# Fitting a minibinder to a YbjN domain

This site on a YbjN domain-containing protein from Alphaproteobacteria poses a problem of mixed chemistry. Its strands and loops set charged side chains and polar backbone beside hydrophobic groups, so a binder has to cover the greasy parts while compensating any polar group it takes out of water.

The target sequence: MIANSAGKARRGADGAGRKGESDMAMGLVCRAAVKRARLVAAVALAAALCMAEARAQTAMLLDASDPERIAQLMQSRGFQAEVARDGRGDPLIRSAAEGIGFVIQFFGCRENANCRSIQYAVSFRMGKPPTLEAINQFNQTRTLGEASLTEAGLPRLTYFMTLEGGVSEANFLYAFQLWRSVLRAFVEHIGFRA

The starting minibinder, 87 residues long: MNVDPDAGEIFYNMTPEHKEAVKKEVEKIRKEMSGSPPFKVKIIEYKLALAIIIKSKSKKVRREFLERVKKAMDRVDKEIIEKHKKQ

A model of the two together, with the target as the first chain:
Amino acid sequence: MIANSAGKARRGADGAGRKGESDMAMGLVCRAAVKRARLVAAVALAAALCMAEARAQTAMLLDASDPERIAQLMQSRGFQAEVARDGRGDPLIRSAAEGIGFVIQFFGCRENANCRSIQYAVSFRMGKPPTLEAINQFNQTRTLGEASLTEAGLPRLTYFMTLEGGVSEANFLYAFQLWRSVLRAFVEHIGFRA
Amino acid sequence: MNVDPDAGEIFYNMTPEHKEAVKKEVEKIRKEMSGSPPFKVKIIEYKLALAIIIKSKSKKVRREFLERVKKAMDRVDKEIIEKHKKQ
Repeated sequence: MIANSAGKARRGADGAGRKGESDMAMGLVCRAAVKRARLVAAVALAAALCMAEARAQTAMLLDASDPERIAQLMQSRGFQAEVARDGRGDPLIRSAAEGIGFVIQFFGCRENANCRSIQYAVSFRMGKPPTLEAINQFNQTRTLGEASLTEAGLPRLTYFMTLEGGVSEANFLYAFQLWRSVLRAFVEHIGFRA
Repeated sequence: MNVDPDAGEIFYNMTPEHKEAVKKEVEKIRKEMSGSPPFKVKIIEYKLALAIIIKSKSKKVRREFLERVKKAMDRVDKEIIEKHKKQ
């Protein structure tokens, strides 16, 4: 493609004294420089667009290093979520669903921050807790969560999930929905009454 | 903004029986620690929960109080279960 826009490159706003060969050589250098500048600009623009897409995609991911963002996401869906600290100084989120209070614990932390995983956890203080057999039956019928008795013999339910590598907001919200579902089933199973 | 630092715990999913027993234990702990540097204790009662908050400039006092509350909670849990076994 040696089609020339030479007419524009040679529009010379000045009309003075230009030599034809010098004008042609200058026009050729200008066109070559413009083609290289356009190619560089196109590559730079493409690279910038790719980097912007990568940054936007990363910004959409959640992980356990940002408990405030997790809490804000839960709040945006109408749930209480208060960021606090546990006894080790690691992050903790206090929440509730179905009239039942629970926490989100953070694990794999470095210096009480940059955590890798979370665990939903709930316990119930009741005078007639379920038997170990009832706990085992619940676990046998569920694929999600782990039921147990505390040292005091009180029912506990946990659901561990790693967030290492990041998850989408949709993934987190679905996992949170699954937690609420298994929590409701556990409350019914153990007979906890307000 | 020279407010005494706060620390606290929220204990969820408690029956009225558990809440009353724990409130009594917290009062005992407050009296046991009356010789400590100054502190204030606040209990916020919800239908199924207690928030137990201590305000003190001393980190040691806040830590000691909450450790005692945790131990008292464990005792109350066991005592109430045992009480119901006899019934």

All the structures and binding outcomes here come from computation, and none is measured. Each mutant carries substitutions in the binder and is compared with the design it is made from, the best so far, which I call the current lead.

## 1. M73Y

My guess, from the prediction, is that M73Y greatly weakens binding. M73, in the binder's second helix, lies against target R125, and with tyrosine there the complex has no reliable predicted arrangement. A rigid ring may fit this spot less well than flexible methionine. The starting design remains the current lead.

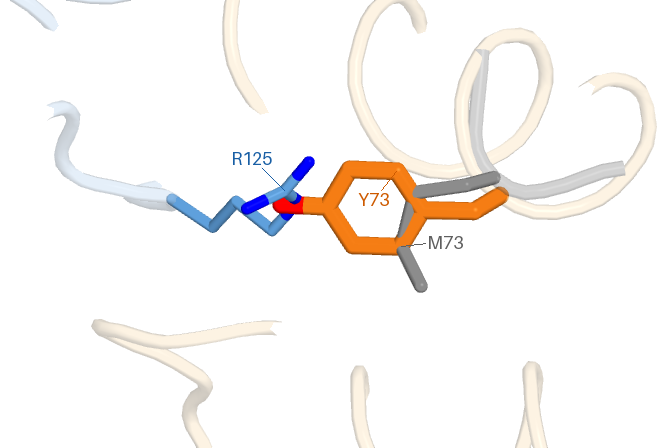
M73Y beside target R125, with the mutant laid onto the earlier design's pose, the old side chain gray, the new one orange and the target blue. Here and below, any dashes link polar atoms that lie close in one sampled model; some don't hold up in repeat predictions, and the text doesn't count them.

## 2. M73W

The predicted affinity for M73W shows a steep decline from the current lead. Tryptophan puts a still larger ring where methionine meets target R125, and again no trustworthy binding mode emerges. That fits the same steric reading, and M73 stays.

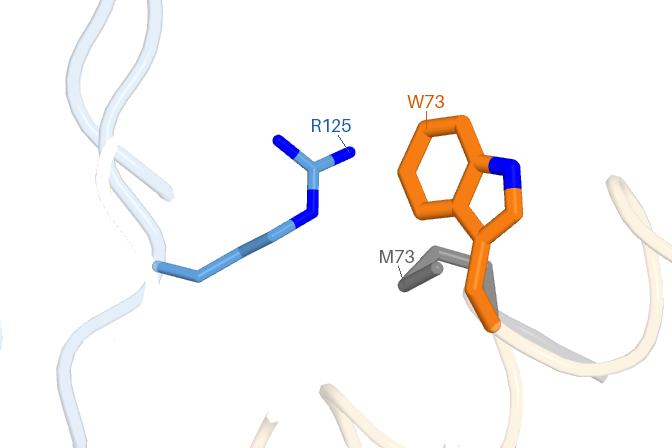
M73W with target R125.

## 3. I10L

When I10L is introduced into the current lead, predicted binding holds about steady. Either isomer only grazes target R94 from the binder's first strand, so branching probably matters little here. Binder N13 picks up packing against target G101 to no evident benefit, and I10 is kept.

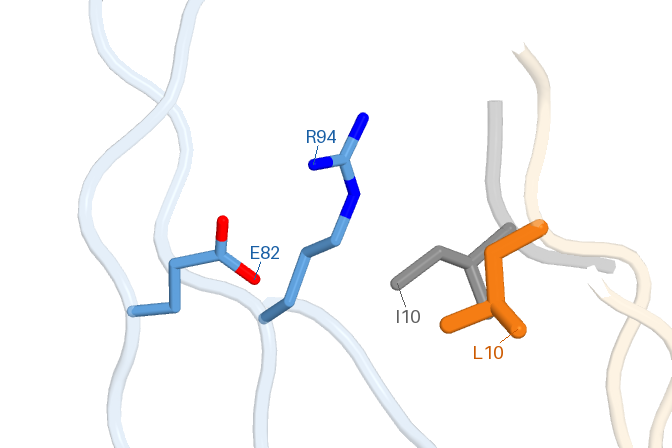
I10L with target E82 and R94.

## 4. I80A

Where I80A is made, modelled affinity falls sharply. I80 only brushes target G127, yet the alanine mutant cannot be placed with confidence. So small a contact does not explain the loss; perhaps isoleucine supports the binder's own second helix. The mutant is dropped.

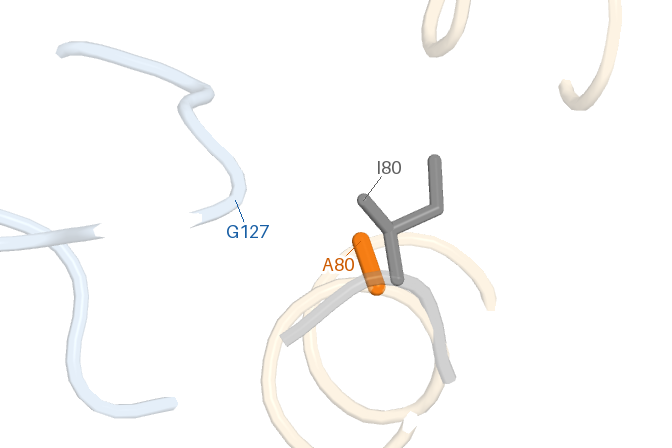
I80A with target G127.

## 5. D77S

Under D77S, predicted binding is essentially unaffected. Binder D77 forms a salt bridge with target R125 and rests against both it and target L154. Serine keeps only the L154 contact, while binder I81 loses its own contact with that leucine. I infer that this salt bridge brings little net benefit, as is common when charges must shed water to pair. D77 remains in the current lead.

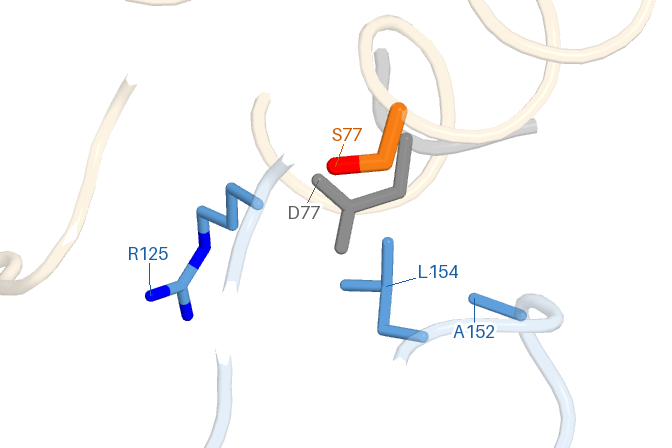
D77S with target R125, A152 and L154.

## 6. E9D and L48I

The computed result for E9D with L48I is weaker binding. Binder E9 hardly reaches target R94, whereas D9 forms a salt bridge with it. Binder L48 sits against target F192 and A194; I48 keeps A194 but trades F192 for G99 and I100.

The binder also shifts, bringing its V3 onto target V83 and R85 and its F11 onto target R94, while its Y12 leaves target G101. Losing the leucine's contact with the phenylalanine could be the cost, but the substitutions cannot be judged separately. Neither is kept.

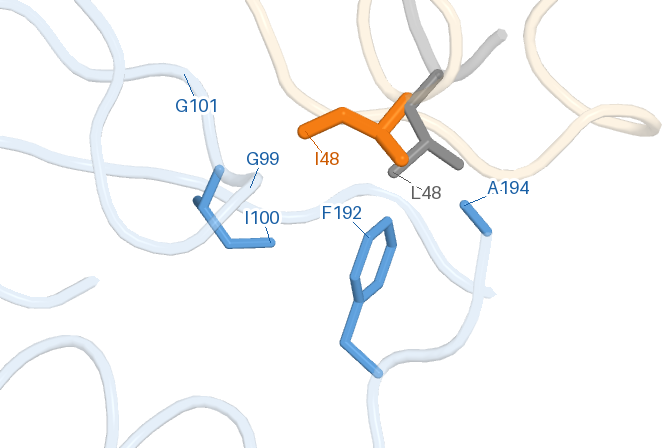
L48I with target G99, I100, G101, F192 and A194.

## 7. H84E

I expect from the prediction that H84E weakens binding severely. Binder H84 lies against target loop residues G127 and K128, and the glutamate mutant has no dependable docked position. An acid near a lysine looks attractive, but this loop may prefer a flat, largely neutral ring. H84 stays.

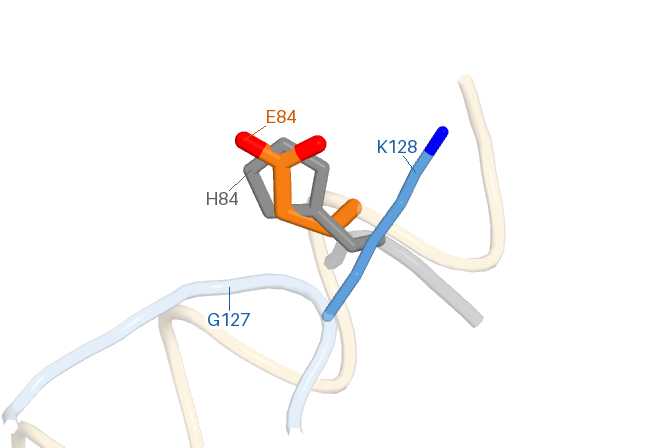
H84E with target G127 and K128.

## 8. H18N and D77Y

The predicted affinity for H18N with D77Y is an improvement over the current lead. In the binder's first helix, H18 touches target R125 and M126, while N18 keeps only R125. Binder Y77 gives up the aspartate's salt bridge but retains packing with target R125 and L154, spreads onto M126, A152 and G153, and hydrogen-bonds to the backbones of M126 and G153.

Binder D74 now pairs with target R125 and touches A152, while binder I81 leaves target L154. A ring that covers surface and satisfies backbone is a plausible source of the gain, though neither substitution is tested alone. Both go forward.

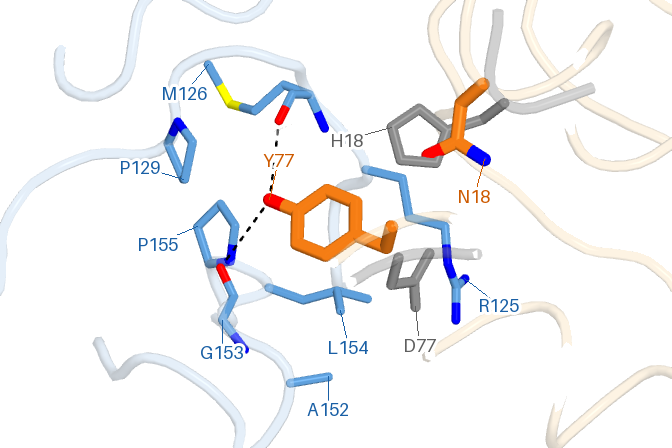
D77Y and H18N with target R125, M126, P129, A152, G153, L154 and P155.

## 9. K47L

When K47L enters the current lead, predicted binding declines steeply. K47, in a binder loop, scarcely meets target A194, and with leucine the binder's placement becomes uncertain. The contacts offer no explanation, and the lysine is retained.

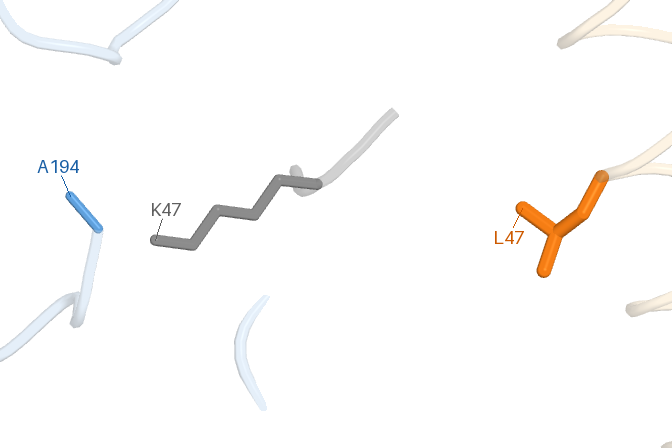
K47L beside target A194, with the mutant laid onto the earlier design's pose.

## 10. M73F

Where M73F is made, computed affinity drops. Methionine sits against target R125, whereas phenylalanine only skims it. Even without a polar group, a ring seems to follow the arginine less well than a flexible chain does. The current lead stands.

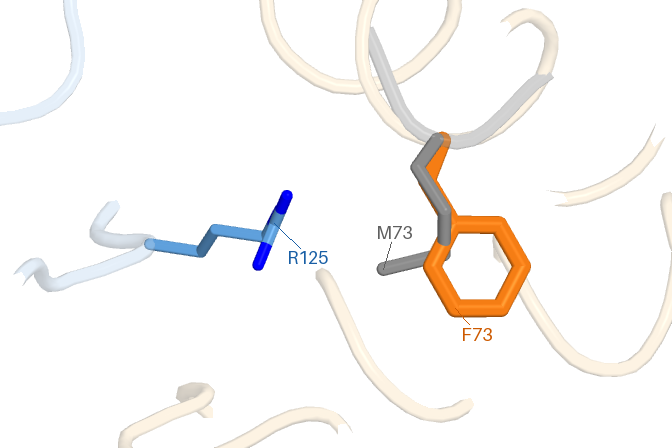
M73F with target R125.

## 11. L48A and M73Y

Under L48A with M73Y, predicted binding is much worse. Binder A48 still touches target F192 and A194, and binder Y73 both contacts and hydrogen-bonds to target R125. Binder T15 gains contact with target F192, and binder P16 and K47 with target A194. However, binder N13, N18 and D74 lose their packing against target F192, R125 and A152, respectively.

The tyrosine is suspect given its earlier showing, but shrinking the leucine may also cost hydrophobic burial. Both are discarded.

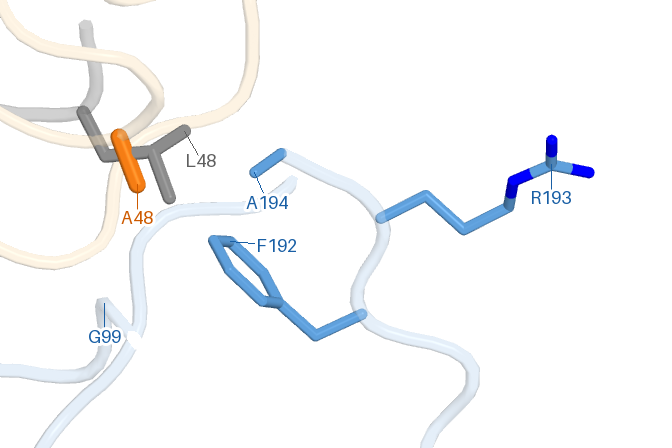
L48A with target G99, F192, R193 and A194.

## 12. N2S

The computation for N2S gives tighter binding. Neither asparagine nor serine makes a lasting target contact from this loop at the binder's amino terminus, so the contacts leave the gain unexplained. S2 joins the current lead.

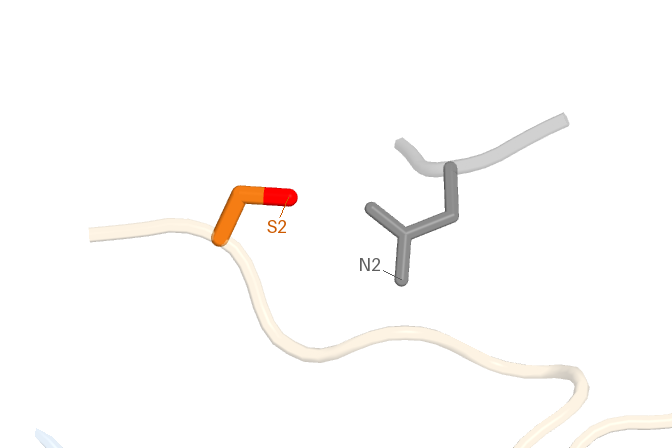
N2S, with the old binder laid onto the new pose and no target residue near enough to draw.

## 13. N13H and M73D

My reading of the prediction is that N13H with M73D greatly weakens binding. Binder N13 hydrogen-bonds to the backbone of target G101 and S123, pairs main chain to main chain with S123 and R125, and nestles against F124 and F192. Binder M73 has packing and a backbone hydrogen bond with target R125.

The mutant yields no credible complex. Histidine may not reproduce the asparagine's geometry, and aspartate replaces a hydrophobic chain with a short, charged one. Either could be responsible, and neither is kept.

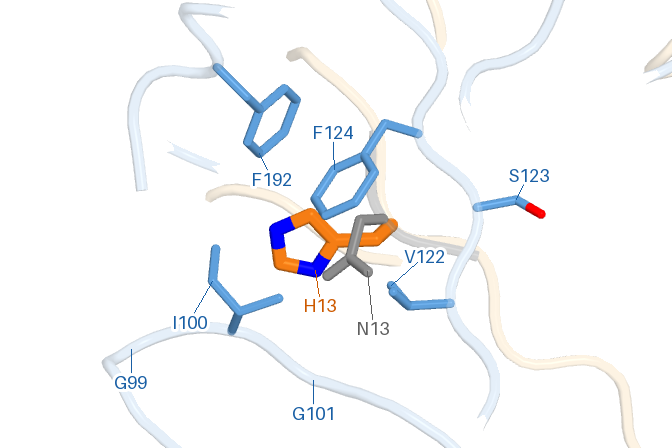
N13H with target G99, I100, G101, V122, S123, F124 and F192.

## 14. A7D and M14Y

The predicted affinity for A7D with M14Y marks a decline from the current lead. Binder A7 lightly touches target R85 and D86, while D7 grazes only D86. Binder Y14 lies against target R125, as the methionine does. New contacts form, from binder E9 and Y46 to target R94 and from binder N13 to target G101, without rescuing the pair. Repulsion between the aspartates is possible, but I cannot separate it from the tyrosine's effect. Both substitutions are left behind.

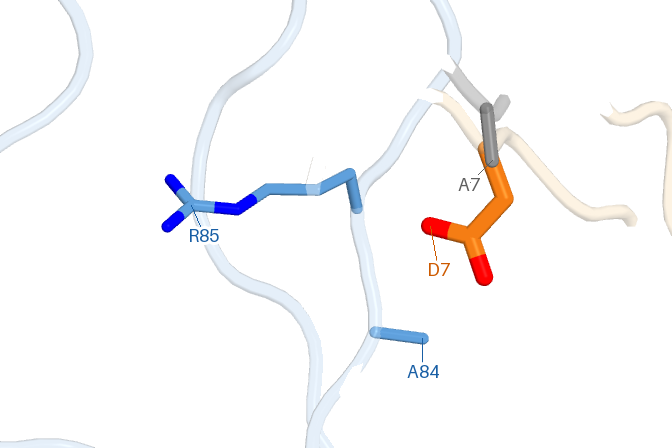
A7D with target A84 and R85.

## 15. G8W

When G8W is introduced into the current lead, predicted binding improves. Binder G8 makes only glancing contact with target R85 and D86, whereas tryptophan lies across target D86, G87 and G89. Glycines leave the backbone accessible, which probably suits a broad, flat indole. Binder E9 also settles against target A84 and R94. W8 is kept.

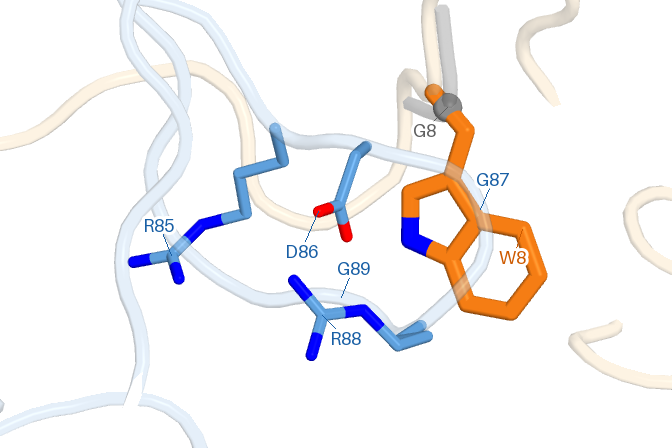
G8W with target R85, D86, G87, R88 and G89.

## What this target wants from a binder

The best design overall carries N2S, G8W, H18N and D77Y. It is predicted to bind far better than the start, with a confidently modelled interface.

Its sequence: MSVDPDAWEIFYNMTPENKEAVKKEVEKIRKEMSGSPPFKVKIIEYKLALAIIIKSKSKKVRREFLERVKKAMDRVYKEIIEKHKKQ

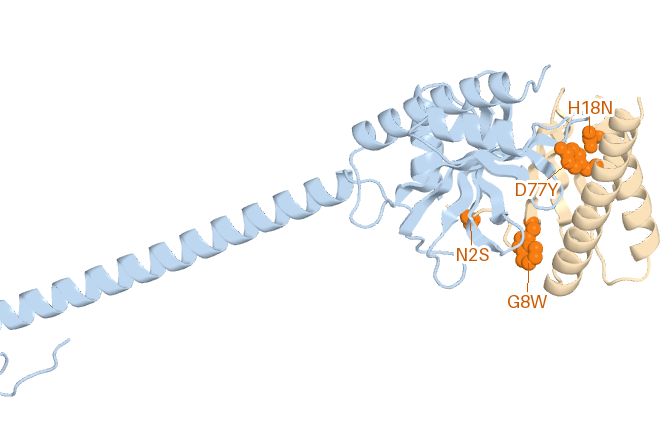
The whole final complex, with the target pale blue, the binder pale orange and side chains that differ from the start as orange spheres.

The predictions favor a binder whose first strand pairs with the target's backbone: binder E9 with target R85, N13 with target S123 and R125, and the adjoining loop residue T15 with target R125. Along that strand they favor a broad aromatic at binder position 8, over target D86, G87 and G89. Target R94 receives a salt bridge from binder E9, packing from F11 and a hydrogen bond from Y46.

Target R125 is the hub, surrounded by binder M14, N18, M73, D74 and Y77. The favored arrangement has flexible methionine at binder position 73, an acid at 74 and a hydrogen-bonding aromatic at 77, the last tested only alongside N18. Histidine is preferred to glutamate at binder position 84, against target G127 and K128. Binder N13 and L48, both against target F192, look worth keeping as a small amide and a hydrophobe, although their replacements come only in pairs.

The predictions argue against rings at binder position 73, and against assuming that a residue with little target contact is free to change: I80A and K47L both carry large predicted losses in binding.